The target is proteasome assembly chaperone 4 from Calyptratae.

Target sequence: MEKFTSNNGLLTVGESKYMLRVLKMNGSTMLFISNVEPECLDEIAVAMEMPQDKKILGTTIFGTSSLSDSQFLAERLSKRFMRQFFVSLNVSTDRMLTPLFQEQLTIYINQHLNDFI

Starting antibody Fv, numbered sequentially along each chain: VH: EVQLVQSGAEVKKPGSSVKVSCKASGGTFKNYAYSWVRQAPGQGLEWMGVIDPVYRGIDYAQKFQGRVTITADESTSTAYMELSSLRSEDTAVYYCARDLVNLLQPTILYWGQGTLVTVSS VL: NFMLTQPHSVSESPGKTVTISCTRSSGGSRFLLIQWYQQRPGSAPTTVIYRDTERPSGVPDRFSGSIDSSSNSASLTISGLKTEDEADYYCQSDGGSPEHQVFGGGTKLTVL

Predicted structure:
């Protein structure tokens, strides 16, 4: 039986810092990434890999757009780890910094893998 | 030092199948995703599908769903693409490509030399 | 879910600079990174830019990539054009679920 765990972290991308909060539950993981000040929750998306055909099914639960960054991240994490992910991504990231943000997030997840899966 | 060496050209009849191989060298085979991309004569690049042996992801483009099978053999460091029920419009050069495995999205960094498959009656 | 649109052809003289555009048909996640491939006649594609602006080892620094978020577009810029740069150029992005890769239609670069 998988225990619920809650872990907080700080993601540094260049000179920017983001709050990272991870709730690991039985069969699913919630990931919240937000600006440090103010920390907010304006968007949540969910995705999972369907057992039958291995397709990823994702949707935005609430937020400003159907093309949300939260949904993108939820879908990719769900595909990579074959697990349901809820993602709230509320960051003011310059598009030019997106590759660095993704790289730093990847490093963080790999270093704290037991917090996510 | 990274090389993707594909099997040789093939001539096939309509209704048959073709299986193209892609032998990888350089790095650990299982650490990378392998995409298949084709190019009909005079046309652009068309993605067919991908296999990610590390996370066991296999995805096919909707156009090829049901006709394409992508597999990998770790023991020989070889990826395979099989396309069935061939038609004349399947005449193309078929490329394997090695993605840089990334948590969020793959990127193709290395390409095989291509395999010409000709479907003629 | 979206298309990548490139000009069909561009031409420019040796030593000059050319820019090839790649425009998404609609908005998408800002995390969808752009790659660029060069294909010389009769040859397999090679990667010249990945993750928007990065060059693989061996690609000259006269090749550069850029992004314009306000117009949902990316650009490949080739300065100091050489005759060997004559090729077809394709942009590519992750297409979201279910399609993982979307290619632009390609741009034929002629060096006159």
């Amino acid at each position: 039986m998988e225990k619920f765990t809650s872990n907080n972290g700080l993601l540094t991308v260049g000179e920017s810092k983001y709050m990272l909060r991870v709730l690991k539950m039985n069969g699913s993981t919630m990931l919240f990434i937000s600006n440090v000040e103010p920390e907010c929750l304006d968007e949540i998306a969910v995705a999972m890999e369907m057992p039958q055909d291995k397709k990823i099914l994702g949707t935005t639960i609430f937020g400003t757009s159907s093309l949300s960054d939260s949904q993108f991240l939820a879908e990719r994490l769900s595909k990579r780890f074959m697990r349901q992910f809820f993602v709230s991504l509320n960051v003011s990231t310059d598009r030019m910094l997106t590759p660095l943000f993704q790289e730093q997030l990847t490093i963080y997840i790999n270093q704290h893998l037991n917090d996510f899966i | 030092e990274v090389q993707l060496v594909q099997s040789g050209a093939e001539v096939k009849k309509p209704g048959s199948s073709v299986k193209v191989s892609c032998k990888a060298s350089g790095g650990t085979f299982k650490n990378y995703a392998y995409s298949w991309v084709r190019q009909a004569p005079g046309q652009g690049l068309e993605w067919m599908g991908v296999i990610d042996p590390v996370y066991r992801g296999i995805d096919y483009a909707q156009k090829f769903q049901g006709r394409v099978t992508i597999t990998a053999d770790e023991s020989t460091s070889t990826a395979y693409m099989e396309l069935s029920s061939l038609r004349s419009e399947d005449t193309a050069v078929y490329y394997c490509a090695r993605d840089l495995v990334n948590l969020l999205q793959p990127t193709i960094l290395y390409w095989g030399q291509g395999t010409l498959v000709t479907v003629s009656s | 879910n979206f298309m990548l649109t490139q000009p069909h052809s561009v031409s420019e003289s040796p030593g000059k600079t050319v820019t090839i555009s790649c425009t998404r048909s609609s908005g998408g996640s800002r995390f969808l990174l752009i790659q660029w491939y060069q294909q010389r006649p009769g040859s397999a594609p090679t990667t010249v830019i990945y993750r928007d602006t990065e060059r693989p080892s061996g690609v000259p620094d006269r090749f550069s990539g850029s992004i314009d978020s306000s117009s949902n577009s990316a650009s490949l810029t080739i300065s100091g054009l050489k005759t060997e740069d004559e090729a077809d150029y394709y942009c590519q992005s992750d297409g979201g679920s279910p399609e993982h890769q979307v290619f632009g239609g390609g741009t034929k670069l002629t060096v006159l």

All structures and binding outcomes here are computed, not measured.

## Light S97V

Light S97, in CDR-L3, only grazes target E75 and R76. Would light S97V make a stronger or weaker binder than the starting design?

Prediction: Much stronger, it seems. Valine rests against target E75, and its branched side chain probably fills space that serine leaves open. This mutant becomes the template, the design on which further substitutions are made.

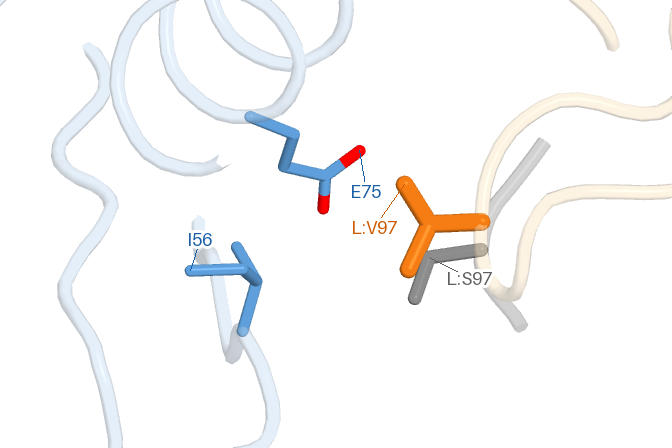
Light S97V near target I56 and E75, with the old side chain gray, the new one orange and target residues blue. Only one of the repeated predictions is pictured each time, with dashes for its possible hydrogen bonds; a bond that most other predictions lack is treated as absent in the text.

## Light P98N

Neighboring light P98 has no lasting contact with the target. Is light P98N likely to gain or lose affinity?

Prediction: Likely to lose it, so the template stands. Asparagine meets target K55 and I56 and hydrogen-bonds to the I56 backbone. However, light R30 and L32 lose backbone hydrogen bonds to target D69 and R95, respectively, which may outweigh the gain.

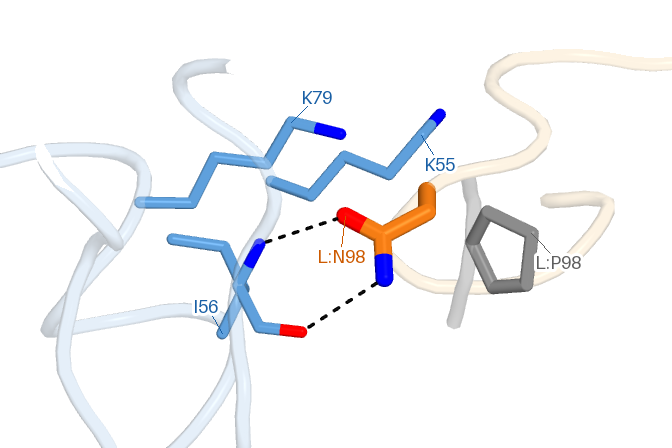
Light P98N with target K55, I56 and K79.

## Heavy L103V + heavy P106Y + light H100G

In CDR-H3, heavy L103 lies against target L77, R80, F81, T106 and I109. Heavy P106 and CDR-L3's light H100 make no steady contact. What's the verdict on heavy L103V + heavy P106Y + light H100G?

Prediction: Favorable, with stronger binding. Valine sits against target L105, T106 and I109, tyrosine packs and hydrogen-bonds with target R80, and glycine stays unengaged. A snugger hydrophobic fit and a new partner for the arginine could both help, but their effects cannot be separated. All three substitutions enter the template.

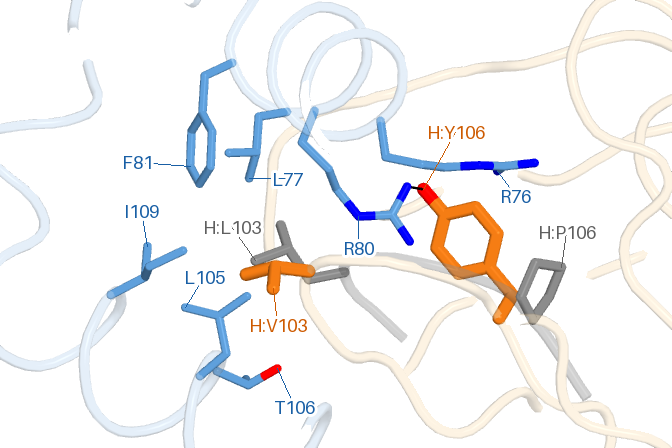
Heavy L103V + heavy P106Y among target residues including R80, L105, T106 and I109.

## Heavy V103T

Heavy V103 touches L105, T106 and I109 on a target helix. Would the similarly shaped but polar heavy V103T be a stronger or weaker candidate?

Prediction: Weaker, it seems. Threonine adds a hydrogen bond to target T106 but gives up L105 and I109, while heavy Y55 loses its bond to target N110. A hydroxyl probably suits this greasy patch less well than a methyl. Valine stays.

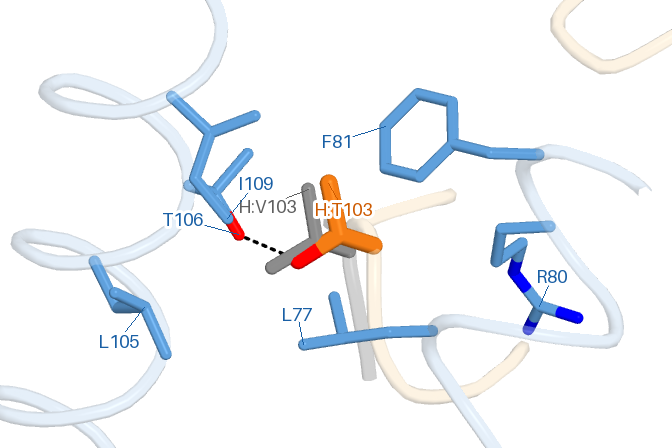
Heavy V103T with target residues including L105, T106 and I109.

## Heavy Q105N

Heavy Q105, in CDR-H3, hydrogen-bonds to target Q102. Does the shorter amide of heavy Q105N gain or lose affinity?

Prediction: Likely neither. Asparagine keeps that bond and adds one to target R76, while light L33 parts from target T98. Either amide apparently serves, and the template keeps glutamine.

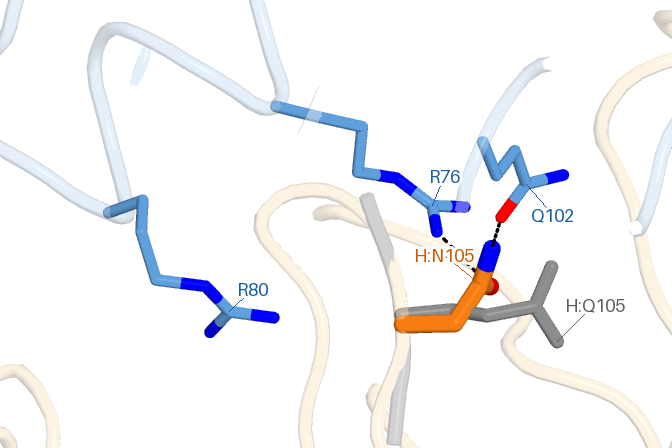
Heavy Q105N with target R76, R80 and Q102.

## Light F31D

Light F31, in CDR-L1, nestles among target D69, F72, L89, T98 and F101, with a backbone hydrogen bond to Q102. What's the verdict on light F31D?

Prediction: Indifferent, with no real change. Aspartate retains target F72, T98 and the backbone bond, but packs less widely and brings its negative charge near target D69. The contacts do not explain why this is tolerated. The template is unchanged.

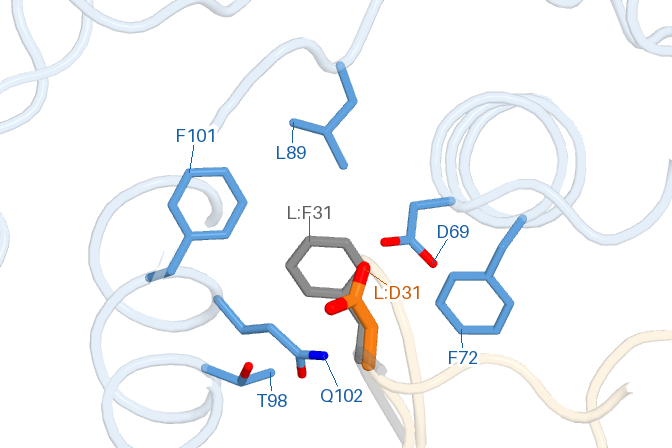
Light F31D with target D69, F72, L89, T98, F101 and Q102.

## Light F31Q

Would light F31Q, replacing that same well-packed ring with a neutral amide, be stronger or weaker?

Prediction: Neither; it seems equivalent. Glutamine touches target D69, F72 and F101 and adds a hydrogen bond to Q102, while light R30 loses its salt bridge to target D69. The ring appears dispensable, though it remains in the template.

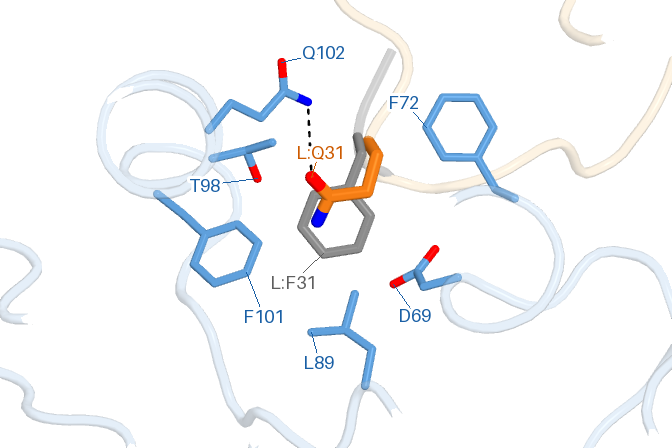
Light F31Q with target residues including D69, F72, F101 and Q102.

## Light P98N on the current template

Light P98 still has no steady partner, but the template now carries heavy V103, heavy Y106 and light G100. Is light P98N likely to gain or lose affinity here?

Prediction: Likely to gain it. Asparagine again meets target K55 and I56 and bonds to the I56 backbone. This time, light G95, light V97 and heavy L104 also pick up target R76, E75 and F72, respectively. The intervening substitutions may let CDR-L3 accommodate asparagine more easily. Light N98 joins the template.

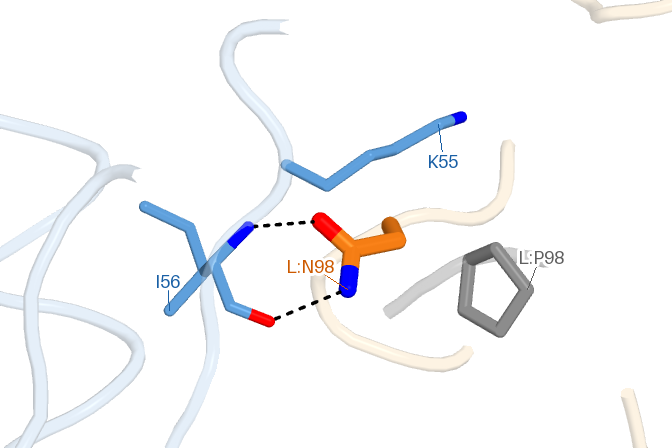
Light P98N with target K55 and I56.

## Heavy L104R + heavy Y106N + light F31H

Heavy L104 contacts target F72, L73, R76 and Q102, heavy Y106 holds target R80, and light F31 covers the patch around target F72 and F101. What's the verdict on heavy L104R + heavy Y106N + light F31H?

Prediction: Unfavorable, with much weaker binding. The antibody docks differently. Arginine forms a salt bridge with target D69, asparagine merely brushes target R76, and histidine finds no stable contact. Since light position 31 tolerates other polar residues, the heavy substitutions are plausible causes, though neither is tested alone. The template stands.

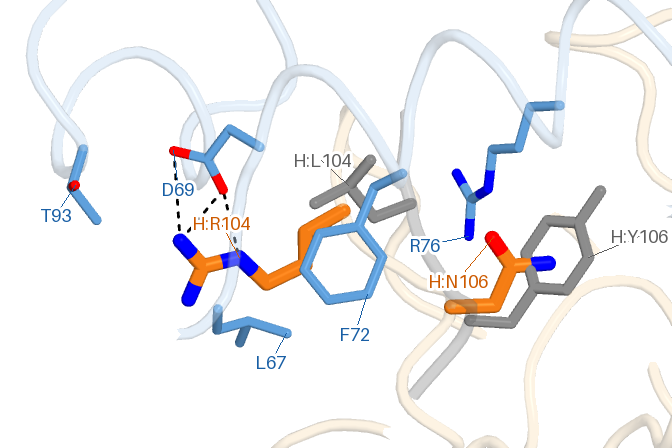
Heavy L104R + heavy Y106N, with the old binder overlaid on the new pose, beside target L67, D69, F72, R76 and T93.

## Heavy P53I

Heavy P53, in CDR-H2, does not engage the target. Would heavy P53I be stronger or weaker?

Prediction: Neither, it seems. Isoleucine makes no steady contact either, which probably explains the result. Proline stays.

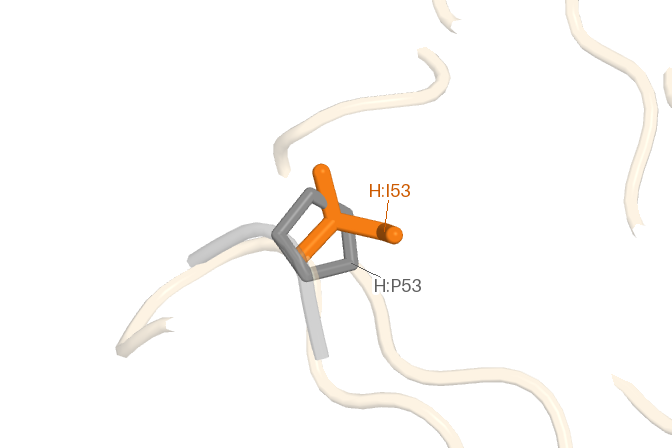
Heavy P53I, with no target residue near enough to draw.

## Light N98S

Light N98 touches target K55 and I56 and bonds to the I56 backbone. Does light N98S gain or lose affinity?

Prediction: It likely loses affinity. Those contacts disappear, and new polar contacts elsewhere apparently fail to compensate. Serine is probably too short to reach the target strand, so asparagine stays.

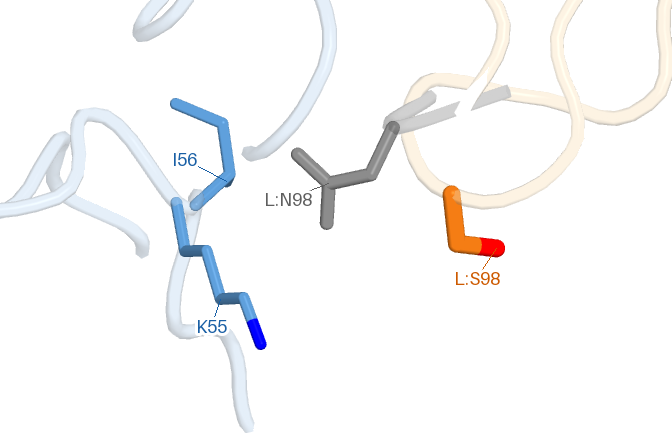
Light N98S with target K55 and I56.

## Heavy Y55F + heavy V103I + light L33Q

Heavy Y55, in CDR-H2, leans on target R80 and F81 and hydrogen-bonds to N110. Heavy V103 fills the nearby hydrophobic patch, and CDR-L1's light L33 touches target P99. What's the verdict on heavy Y55F + heavy V103I + light L33Q?

Prediction: Unfavorable, with weaker binding. Isoleucine keeps valine's contacts, but phenylalanine lacks the hydroxyl for target N110, and glutamine only skims target P99 and Q102. Either loss, or crowding by isoleucine, could be responsible. None is carried forward.

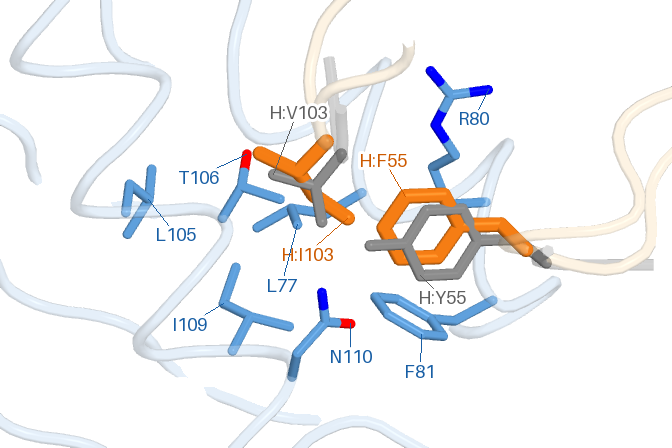
Heavy Y55F + heavy V103I with target residues including R80, F81, T106 and N110.

## Light R30S

Light R30, in CDR-L1, forms a salt bridge with target D69 and bonds to the target T93 backbone. Is light R30S likely to gain or lose affinity?

Prediction: Likely neither; affinity probably holds. Serine keeps only a backbone hydrogen bond to target R95. New backbone bonds from heavy Q105 to target R80 and from light V97 to target K79 may compensate. The template keeps arginine.

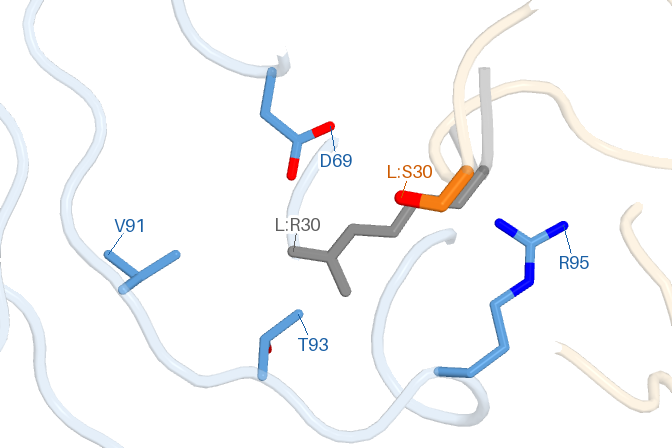
Light R30S with target D69, V91, T93 and R95.

## Light S29M

Light S29, also in CDR-L1, rests on target F72. Would light S29M be a stronger or weaker candidate?

Prediction: Neither; it seems equivalent. Methionine exchanges that contact for a backbone hydrogen bond to target R95, so its longer side chain appears to add little. Serine stays.

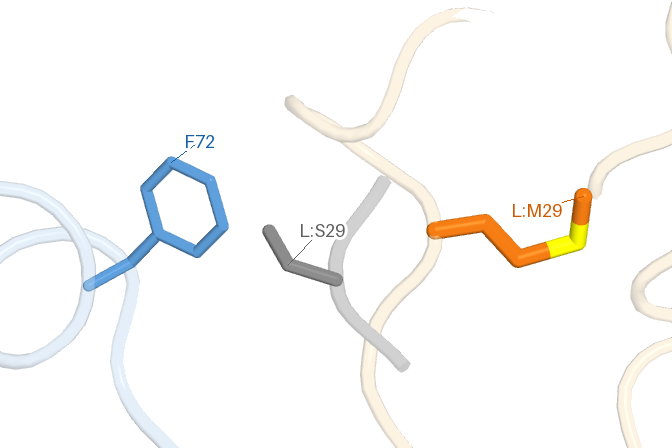
Light S29M with target F72.

## What does this target want from a binder?

The best design carries heavy L103V + heavy P106Y + light S97V + light P98N + light H100G and is predicted to bind much more strongly than the start.

Final sequences: VH: EVQLVQSGAEVKKPGSSVKVSCKASGGTFKNYAYSWVRQAPGQGLEWMGVIDPVYRGIDYAQKFQGRVTITADESTSTAYMELSSLRSEDTAVYYCARDLVNVLQYTILYWGQGTLVTVSS VL: NFMLTQPHSVSESPGKTVTISCTRSSGGSRFLLIQWYQQRPGSAPTTVIYRDTERPSGVPDRFSGSIDSSSNSASLTISGLKTEDEADYYCQSDGGVNEGQVFGGGTKLTVL

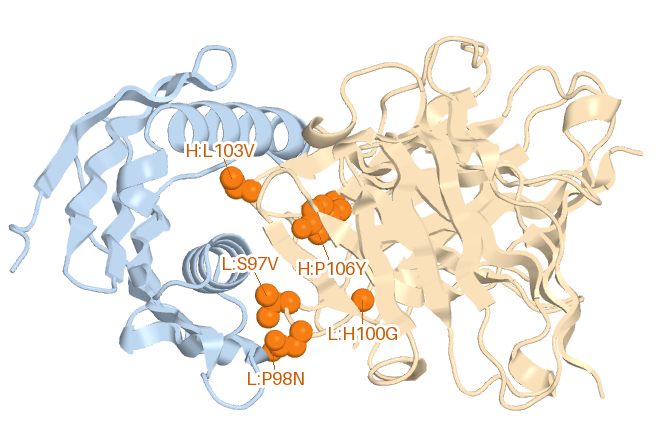
The final complex, with the target pale blue, the binder pale orange and side chains that differ from the start as orange spheres.

The predictions favor a hydrophobic CDR-H3 against the target's helices, with valine at heavy 103 facing target L105 and I109. They also favor leucine at heavy 104 beside target F72 and L73, tyrosines at heavy 55 and 106 around target R80, and leucine at light 33, although that evidence comes only from combined substitutions. In CDR-L3, they favor valine at light 97 beside target E75 and asparagine at light 98 reaching the target I56 backbone, the latter only once heavy V103, heavy Y106 and light G100 are present.

Light 29, 30 and 31 and heavy 53 and 105 tolerate the single substitutions tried. The predictions disfavor polar threonine at heavy 103, a short serine at light 98, and replacing heavy L104, heavy Y106 and light F31 together with charged or polar residues.